Client: Which surface of the target does this antibody Fv cover? The target is an antibiotic biosynthesis monooxygenase from Deinococcus.

Target sequence: MVISLGYVTVPAEHHAQVSQMLSDLAARTRAEQGCLDYRVSHDLEVPGRFTLVETWNSVADMQTHLALPHIGPAVEALHALGARDLSVTAYEAGDPMTML

Starting design: VH: QVQLQQSDAELVKPGASVKISCKASGYTFDAAIMHWVKQKPEQGLEWIGYIFLSSGPTKYNEKFKGKATLTADKSSSTAYMQLNSLTSEDSAVYFCKMWFLDYWGQGTTLTVSS VL: DIVMTQSQKFMSTSLGNRVSVTCKASQNIGTNVAWFQQKPGQSPKTLIYSASIRYSGVPDRFTGSGSGTDFTLTINNVQSEDLAEYFCQQYHSYPTTFGGGTKLEIK

The two are predicted to dock like this:
């Protein structure tokens, strides 16, 4: 299992547009092979900061996702809208434990 | 700044094989993906496939399965495309492209002539 | 496979005019379209992506529009350096596919 944490911050004038773009991307991504979940959230403390939480069956499934033809253009579109601090980091995760 | 440098033009006979290289520089992320595109005069552009410059999945356009073989050498940041059993239909300009906009190689012209 | 159709293979115009290049997808692809300019002997260069977003350094006279299946690249105030071939590309799904191209000549 792979857990991925992504972050991006955008200017105030683009918050609504980027929210819609990321919502649409998340919905499409959840239908992909090996995507267990894909969620996008607003940061409660940093205006215009989004967090992406992703879970994937394998690194190979996540790599296949990153190679999809719309992903590069989506990243470029974020940059054109003033995105900064864009990062995505993947971690290999052990067995899940139920903590609540 | 990403830069992509392709190998020189090739003139080859039918039935031969050729291996075109594309060396990438100026990128810093682990998931770099190289795409290959064929362009024939007057016939437009066709996507051949992609390969990760490190280990990762490879994907081919079904049309090019068996014709093209994509490989990469991570240590030199170089992608390769081998074309087998060449015919005149393989005469084209071949581009490598990093999968963010406007990172194209300069093109490699392949001429298959008897 | 998604077919991208550019119905006009050749267009002729005069300096300063407005020209529109059209591209039609065989299915709904949202805004997953890029437009490229290619001059003889050169690599393609991106003009527009996401149907309407200009790539960095592209003059404002290039605009893109459309969604779903019908897409348009508009060149306002055509300049002599705009003599080129123009391609659309869909990146909705693999295999990614290109339109057949539209050659623009300037009288």
């Amino acid at each position: 299992m792979v857990i991925s944490l992504g972050y991006v911050t955008v200017p105030a004038e683009h918050h609504a547009q980027v929210s819609q773009m990321l919502s649409d991307l998340a919905a499409r991504t959840r239908a992909e092979q090996g995507c267990l979940d894909y969620r996008v959230s607003h940061d409660l403390e940093v205006p215009g900061r989004f967090t992406l939480v992703e879970t994937w069956n394998s690194v190979a499934d996540m790599q296949t996702h990153l190679a999809l033809p719309h992903i590069g253009p989506a990243v470029e579109a974020l940059h054109a809208l003033g995105a900064r601090d864009l990062s995505v980091t993947a971690y290999e995760a052990g067995d899940p434990m139920t903590m609540l | 700044q990403v830069q992509l440098q392709q190998s020189d033009a090739e003139l080859v006979k039918p039935g031969a094989s050729v291996k075109i290289s594309c060396k990438a520089s100026g990128y810093t992320f682990d998931a770099a993906i190289m795409h290959w595109v064929k362009q024939k005069p007057e016939q437009g552009l066709e996507w051949i496939g992609y390969i990760f410059l490190s280990s990762g999945p490879t994907k081919y356009n079904e049309k090019f399965k068996g014709k093209a073989t994509l490989t990469a050498d991570k240590s030199s940041s170089t992608a390769y495309m081998q074309l087998n059993s060449l015919t005149s239909e393989d005469s084209a300009v071949y581009f490598c492209k990093m999968w963010f906009l406007d990172y194209w190689g300069q093109g490699t012209t392949l001429t298959v002539s008897s | 496979d998604i077919v991208m159709t550019q119905s006009q293979k050749f267009m002729s115009t005069s300096l300063g005019n407005r020209v529109s290049v059209t591209c039609k997808a065989s299915q709904n692809i949202g805004t997953n379209v890029a437009w490229f300019q290619q001059k003889p002997g050169q690599s393609p260069k991106t003009l527009i992506y996401s149907a309407s977003i200009r790539y960095s350094g592209v003059p404002d006279r290039f605009t893109g529009s459309g969604s779903g299946t019908d897409f348009t690249l508009t060149i306002n105030n055509v300049q002599s350096e705009d003599l080129a071939e123009y391609f659309c590309q869909q990146y909705h799904s693999y295999p990614t596919t290109f339109g057949g191209g539209t050659k623009l000549e300037i009288k």

Consultant: Mainly the helical stretch from Q63 to A77, including the short loop at L68 and P69, plus R28. Every structure and binding outcome here is a computed prediction, and none comes from an assay. HC and LC mark the binder's heavy and light chains, and unprefixed residues are the target's. Numbering runs sequentially along each chain, without an antibody scheme.

Client: Does LC T96V, in CDR-L3, weaken the interaction?

Consultant: No, the interaction is predicted to tighten. Threonine rests against P69, whereas valine only grazes it, so added contact is not the explanation. Removing a hydroxyl beside the nonpolar proline ring may help. This variant becomes the current lead.

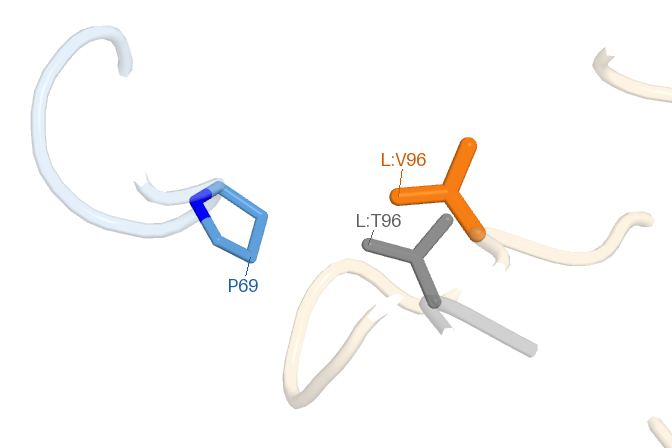
LC T96V beside P69, with the old side chain gray, the new one orange and the target's residues blue. Each close-up shows one of several predicted models, with close polar atoms joined by dashes; some don't hold up in repeat predictions, and the text doesn't count them.

Client: Is it true that HC P57K, in CDR-H2, leaves binding unaffected?

Consultant: Yes, predicted binding is essentially unaffected. Proline's contact with Q63 gives way to a hydrogen bond from lysine to T64, while HC F100 reaches G72 and LC I53 reaches M21. The trade seems even, and the change is not kept.

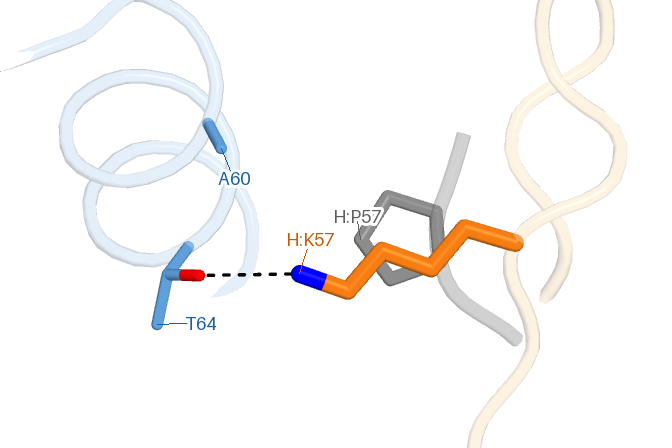
HC P57K near A60 and T64, with the old binder laid onto the new pose.

Client: Tell me whether LC Y91N, in CDR-L3, affects binding.

Consultant: It seems to: modelled binding improves. Tyrosine lies against P69, H70 and P73. Asparagine touches P73 and has the backbone hydrogen bond to H70 also seen at the start. Elsewhere, HC I33 meets L66, HC W99 hydrogen-bonds to the L66 backbone, and HC K97 forms a salt bridge with E76. The smaller residue may let the heavy chain settle better. This is now the current lead.

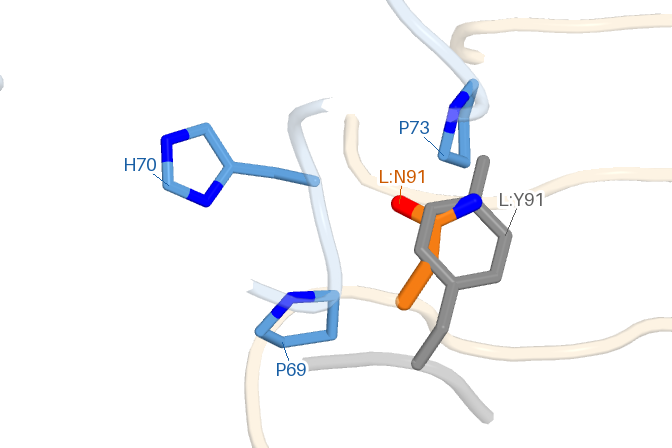
LC Y91N with P69, H70 and P73.

Client: Is the variant with HC M98K, in CDR-H3, and LC N91M a better binder than the current lead?

Consultant: No, it is predicted to be far poorer. HC M98 skims E76, but lysine finds no stable partner, despite that nearby acid. LC M91 adds contact with P69, yet HC I33 loses L66, and HC S55 and HC P57 both lose Q63. Either change could be responsible.

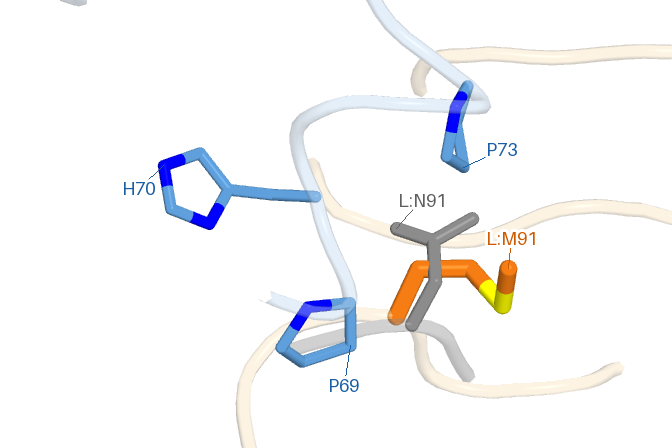
LC N91M with P69, H70 and P73.

Client: Does HC Y50I, in CDR-H2, weaken the interaction?

Consultant: Yes, the computed interaction is much weaker. Both side chains touch A67, but HC I33 loses its contact there, while HC L101 gains one with H79. These shifts hardly explain so large a drop. Perhaps the aromatic ring supports the binder's surface around A67 in a way isoleucine cannot.

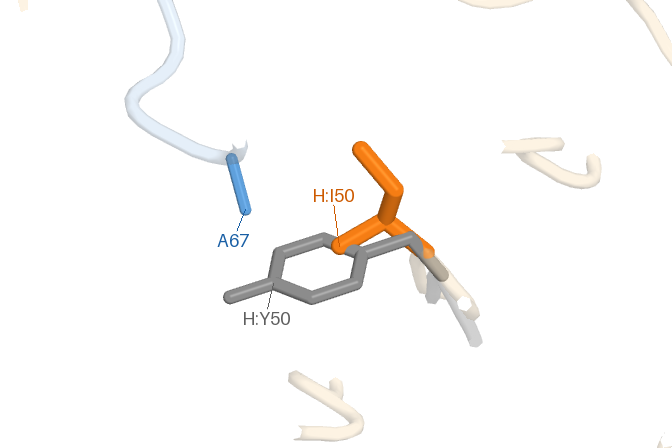
HC Y50I beside A67.

Client: Would HC I33L, in CDR-H1, with HC L101M, in CDR-H3, leave binding unaffected?

Consultant: No, binding is expected to drop. HC L33 keeps A67 but loses L66. Where HC L101 only brushes the target, methionine meets H79 and makes a backbone hydrogen bond to E76, and LC I53 also gains A77. Isoleucine's branching may fit L66 better, though the pairing leaves the cause open.

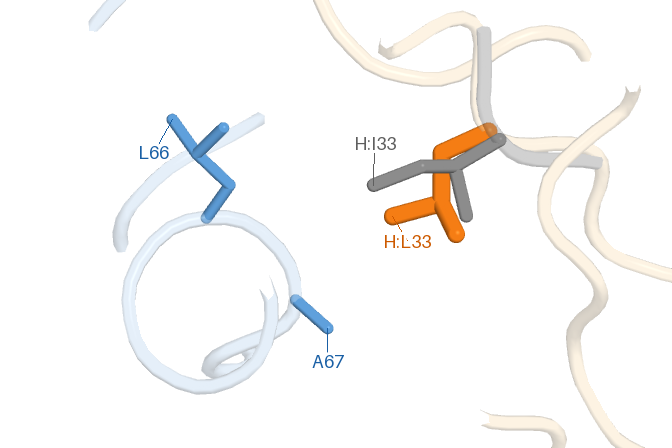
HC I33L with L66 and A67.

Client: Tell me whether HC F52V, in CDR-H2, with LC N91S affects binding.

Consultant: It seems to: predicted binding weakens. Phenylalanine covers Q63 and A67, while valine scarcely reaches Q63. Serine keeps the H70 backbone bond but gives up P73. HC S55 and HC P57 lose Q63, and HC W99 loses its L66 bond. New contacts from HC W99 and HC L101 apparently cannot make up for shrinking both side chains.

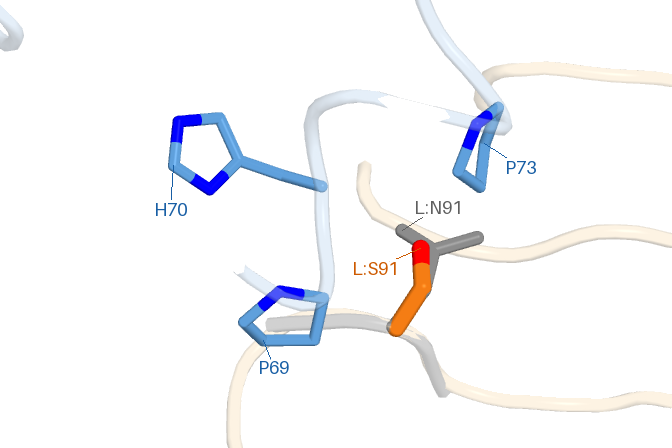
LC N91S with P69, H70 and P73.

Client: Does HC W99E, in CDR-H3, with LC I53Y, in CDR-L2, make a better binder than the current lead?

Consultant: No, a far poorer one, as modelled. Glutamate retains G72 but loses tryptophan's contacts with P69 and P73 and its bond to the L66 backbone. Tyrosine trades isoleucine's contact with L81 for a faint one with Q17, and the bond from HC S55 to Q63 disappears. A negative charge may be costly on this largely nonpolar patch, but neither change is isolated.

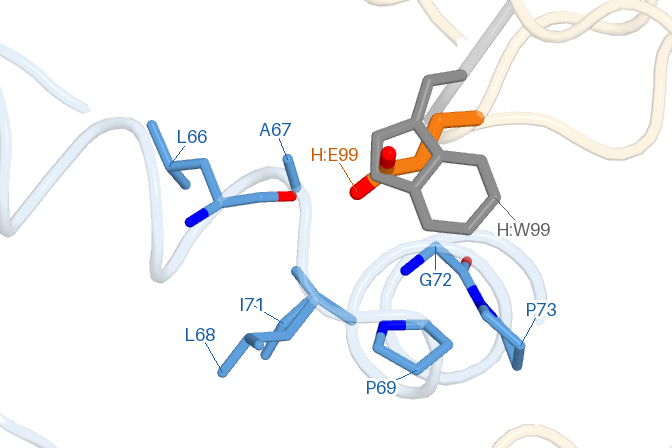
HC W99E with L66, P69, G72, P73 and their neighbors.

Client: Do LC I53L and LC N91M together weaken the interaction?

Consultant: Yes, they are predicted to. Leucine leaves L81 and only grazes A77. Methionine keeps P73 without the H70 bond, and both HC K97 and HC D102 lose their charge interactions with E76. Both variants carrying LC M91 fare worse, which casts suspicion on it, although each includes another change.

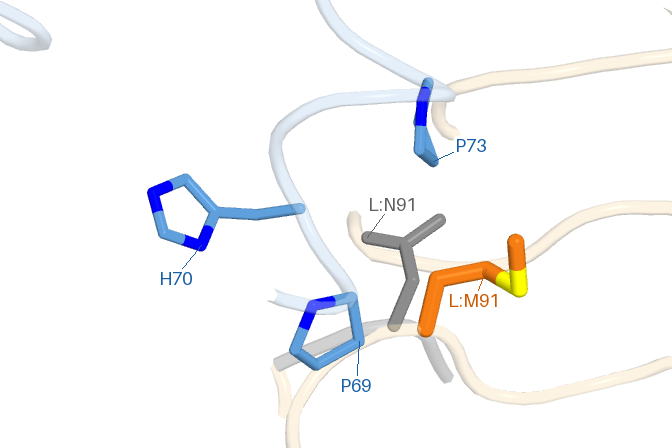
LC N91M beside P69, H70 and P73.

Client: Is it true that HC L101G leaves binding unaffected?

Consultant: No, computed binding drops. Leucine makes only light contact with E76 and H79, and glycine gains a backbone bond to E76 as LC I53 gains A77. However, the HC K97 salt bridge and the bond from HC W99 to L66 are lost. Glycine's flexibility may unsettle CDR-H3.

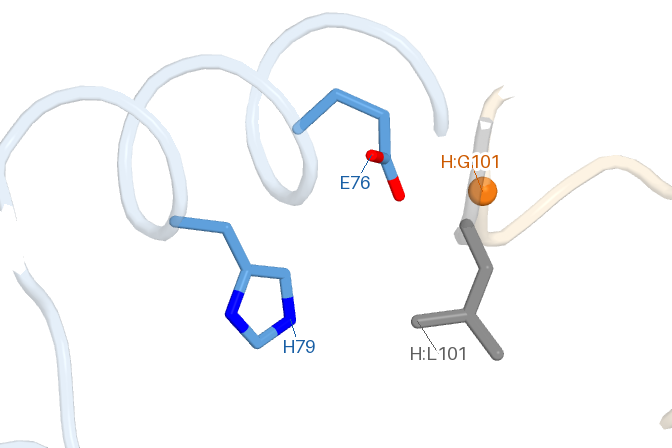
HC L101G with E76 and H79.

Client: Tell me whether HC W99Q with LC Y55K, in CDR-L2, affects binding.

Consultant: It seems to: predicted binding improves. Glutamine sheds P69 and P73 but keeps G72 and the L66 backbone bond. Like tryptophan, and unlike charged glutamate, its side chain can donate a hydrogen bond, which may matter more than bulk. LC K55 only skims A80, as tyrosine does, while HC D102 gains contact with E76 and LC I53 with A77. The credit cannot be divided, and both changes enter the current lead.

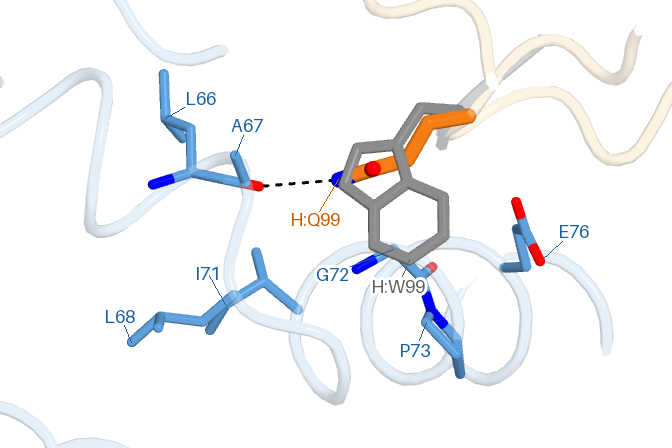
HC W99Q with L66, G72, P73 and nearby target residues.

Client: Is HC F100W, in CDR-H3, a better binder than that lead?

Consultant: No, they are predicted to be on par, so phenylalanine stays. Both rings lie against L66, I71, G72 and V75, although the tryptophan variant lacks the backbone bond to E76. The larger ring reaches nothing new on this hydrophobic patch.

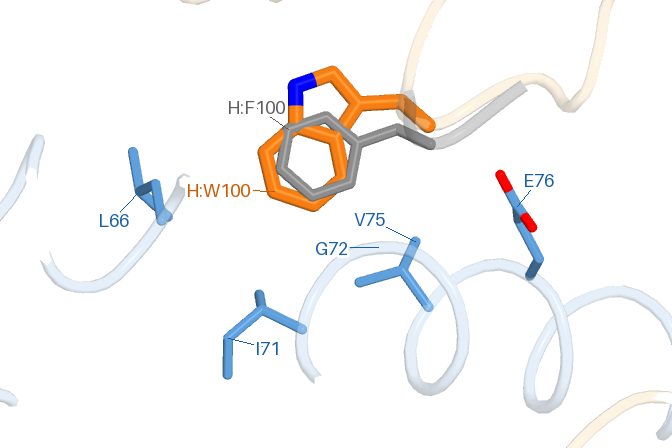
HC F100W with L66, I71, G72, V75 and E76.

Client: Does the framework change LC Y49L weaken the interaction?

Consultant: No, the modelled interaction is essentially unaffected. Leucine holds E76 and A77 but loses A80, suggesting that this last contact contributes little. The current lead keeps tyrosine.

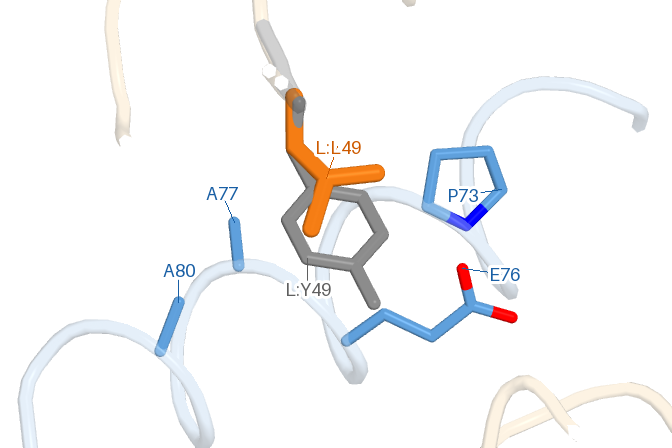
LC Y49L with P73, E76, A77 and A80.

Client: Would LC H92T, in CDR-L3, leave binding unaffected?

Consultant: Yes, essentially no difference is predicted. Both residues make a backbone hydrogen bond to R28, which probably asks little of the side chain. Histidine stays.

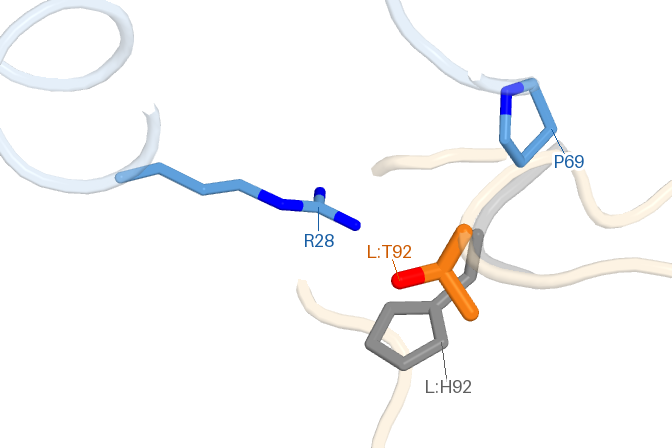
LC H92T with R28 and P69.

Client: Tell me whether LC V96L affects binding.

Consultant: It doesn't appear to in the predictions. The longer leucine sits more fully against P69, but LC N91 loses the contact it has with that proline in the current lead, and LC H92 loses its R28 bond. The effects may cancel, and valine stays.

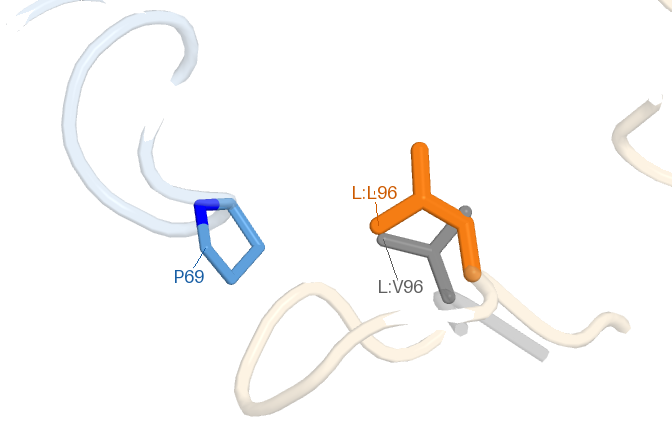
LC V96L beside P69.

Client: Is HC Q99H with LC H92Y a better binder than the current lead?

Consultant: No, their computed binding is on par. Histidine, another hydrogen-bond donor, preserves the L66 bond and G72 contact and adds A67. Tyrosine keeps the R28 bond and also leans on that arginine. Meanwhile, E76 loses its salt bridge to HC K97, its bond to HC F100 and its closeness to the like charge of HC D102. Neither change is kept.

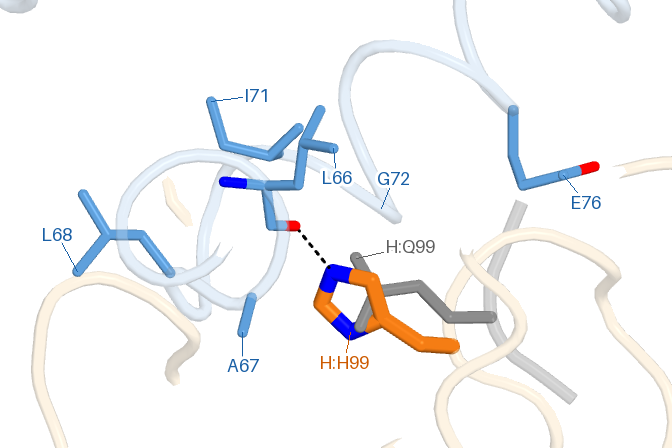
HC Q99H with L66, A67, G72, E76 and their neighbors.

Client: Which design comes out best, and what does this target want from a binder?

Consultant: The best carries LC T96V, LC Y91N, LC Y55K and HC W99Q. It is predicted to bind far better than the start, with a confidently modelled interface.

Final design: VH: QVQLQQSDAELVKPGASVKISCKASGYTFDAAIMHWVKQKPEQGLEWIGYIFLSSGPTKYNEKFKGKATLTADKSSSTAYMQLNSLTSEDSAVYFCKMQFLDYWGQGTTLTVSS VL: DIVMTQSQKFMSTSLGNRVSVTCKASQNIGTNVAWFQQKPGQSPKTLIYSASIRKSGVPDRFTGSGSGTDFTLTINNVQSEDLAEYFCQQNHSYPVTFGGGTKLEIK

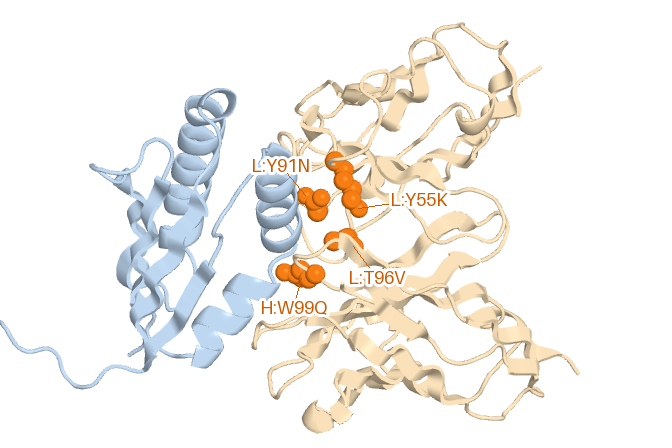
The whole final complex, with the target pale blue, the binder pale orange and side chains that differ from the start as orange spheres.

Consultant: The predictions favor hydrophobic and aromatic cover over Q63, L66 and A67, supplied by HC I33, HC Y50 and HC F52, with LC Y94 along the adjoining loop. They favor an aromatic ring at HC 100 against L66, I71, G72 and V75, and apparently a hydrogen-bond donor at HC 99 for the L66 backbone. Around P69 and P73, they prefer compact asparagine at LC 91 and a nonpolar residue at LC 96. LC Y49 and LC I53 cover the area around A77, while HC K97 pairs with E76, though one variant loses that bridge at no net cost.

LC 49 and LC 92 tolerate the substitutions tried. The clearest things to avoid are isoleucine in place of the ring at HC 50 and glycine at HC 101. Lysine at HC 98, glutamate at HC 99, methionine or serine at LC 91, and replacements at HC 33, HC 52 or LC 53 also look unfavorable, but that evidence comes only from paired changes.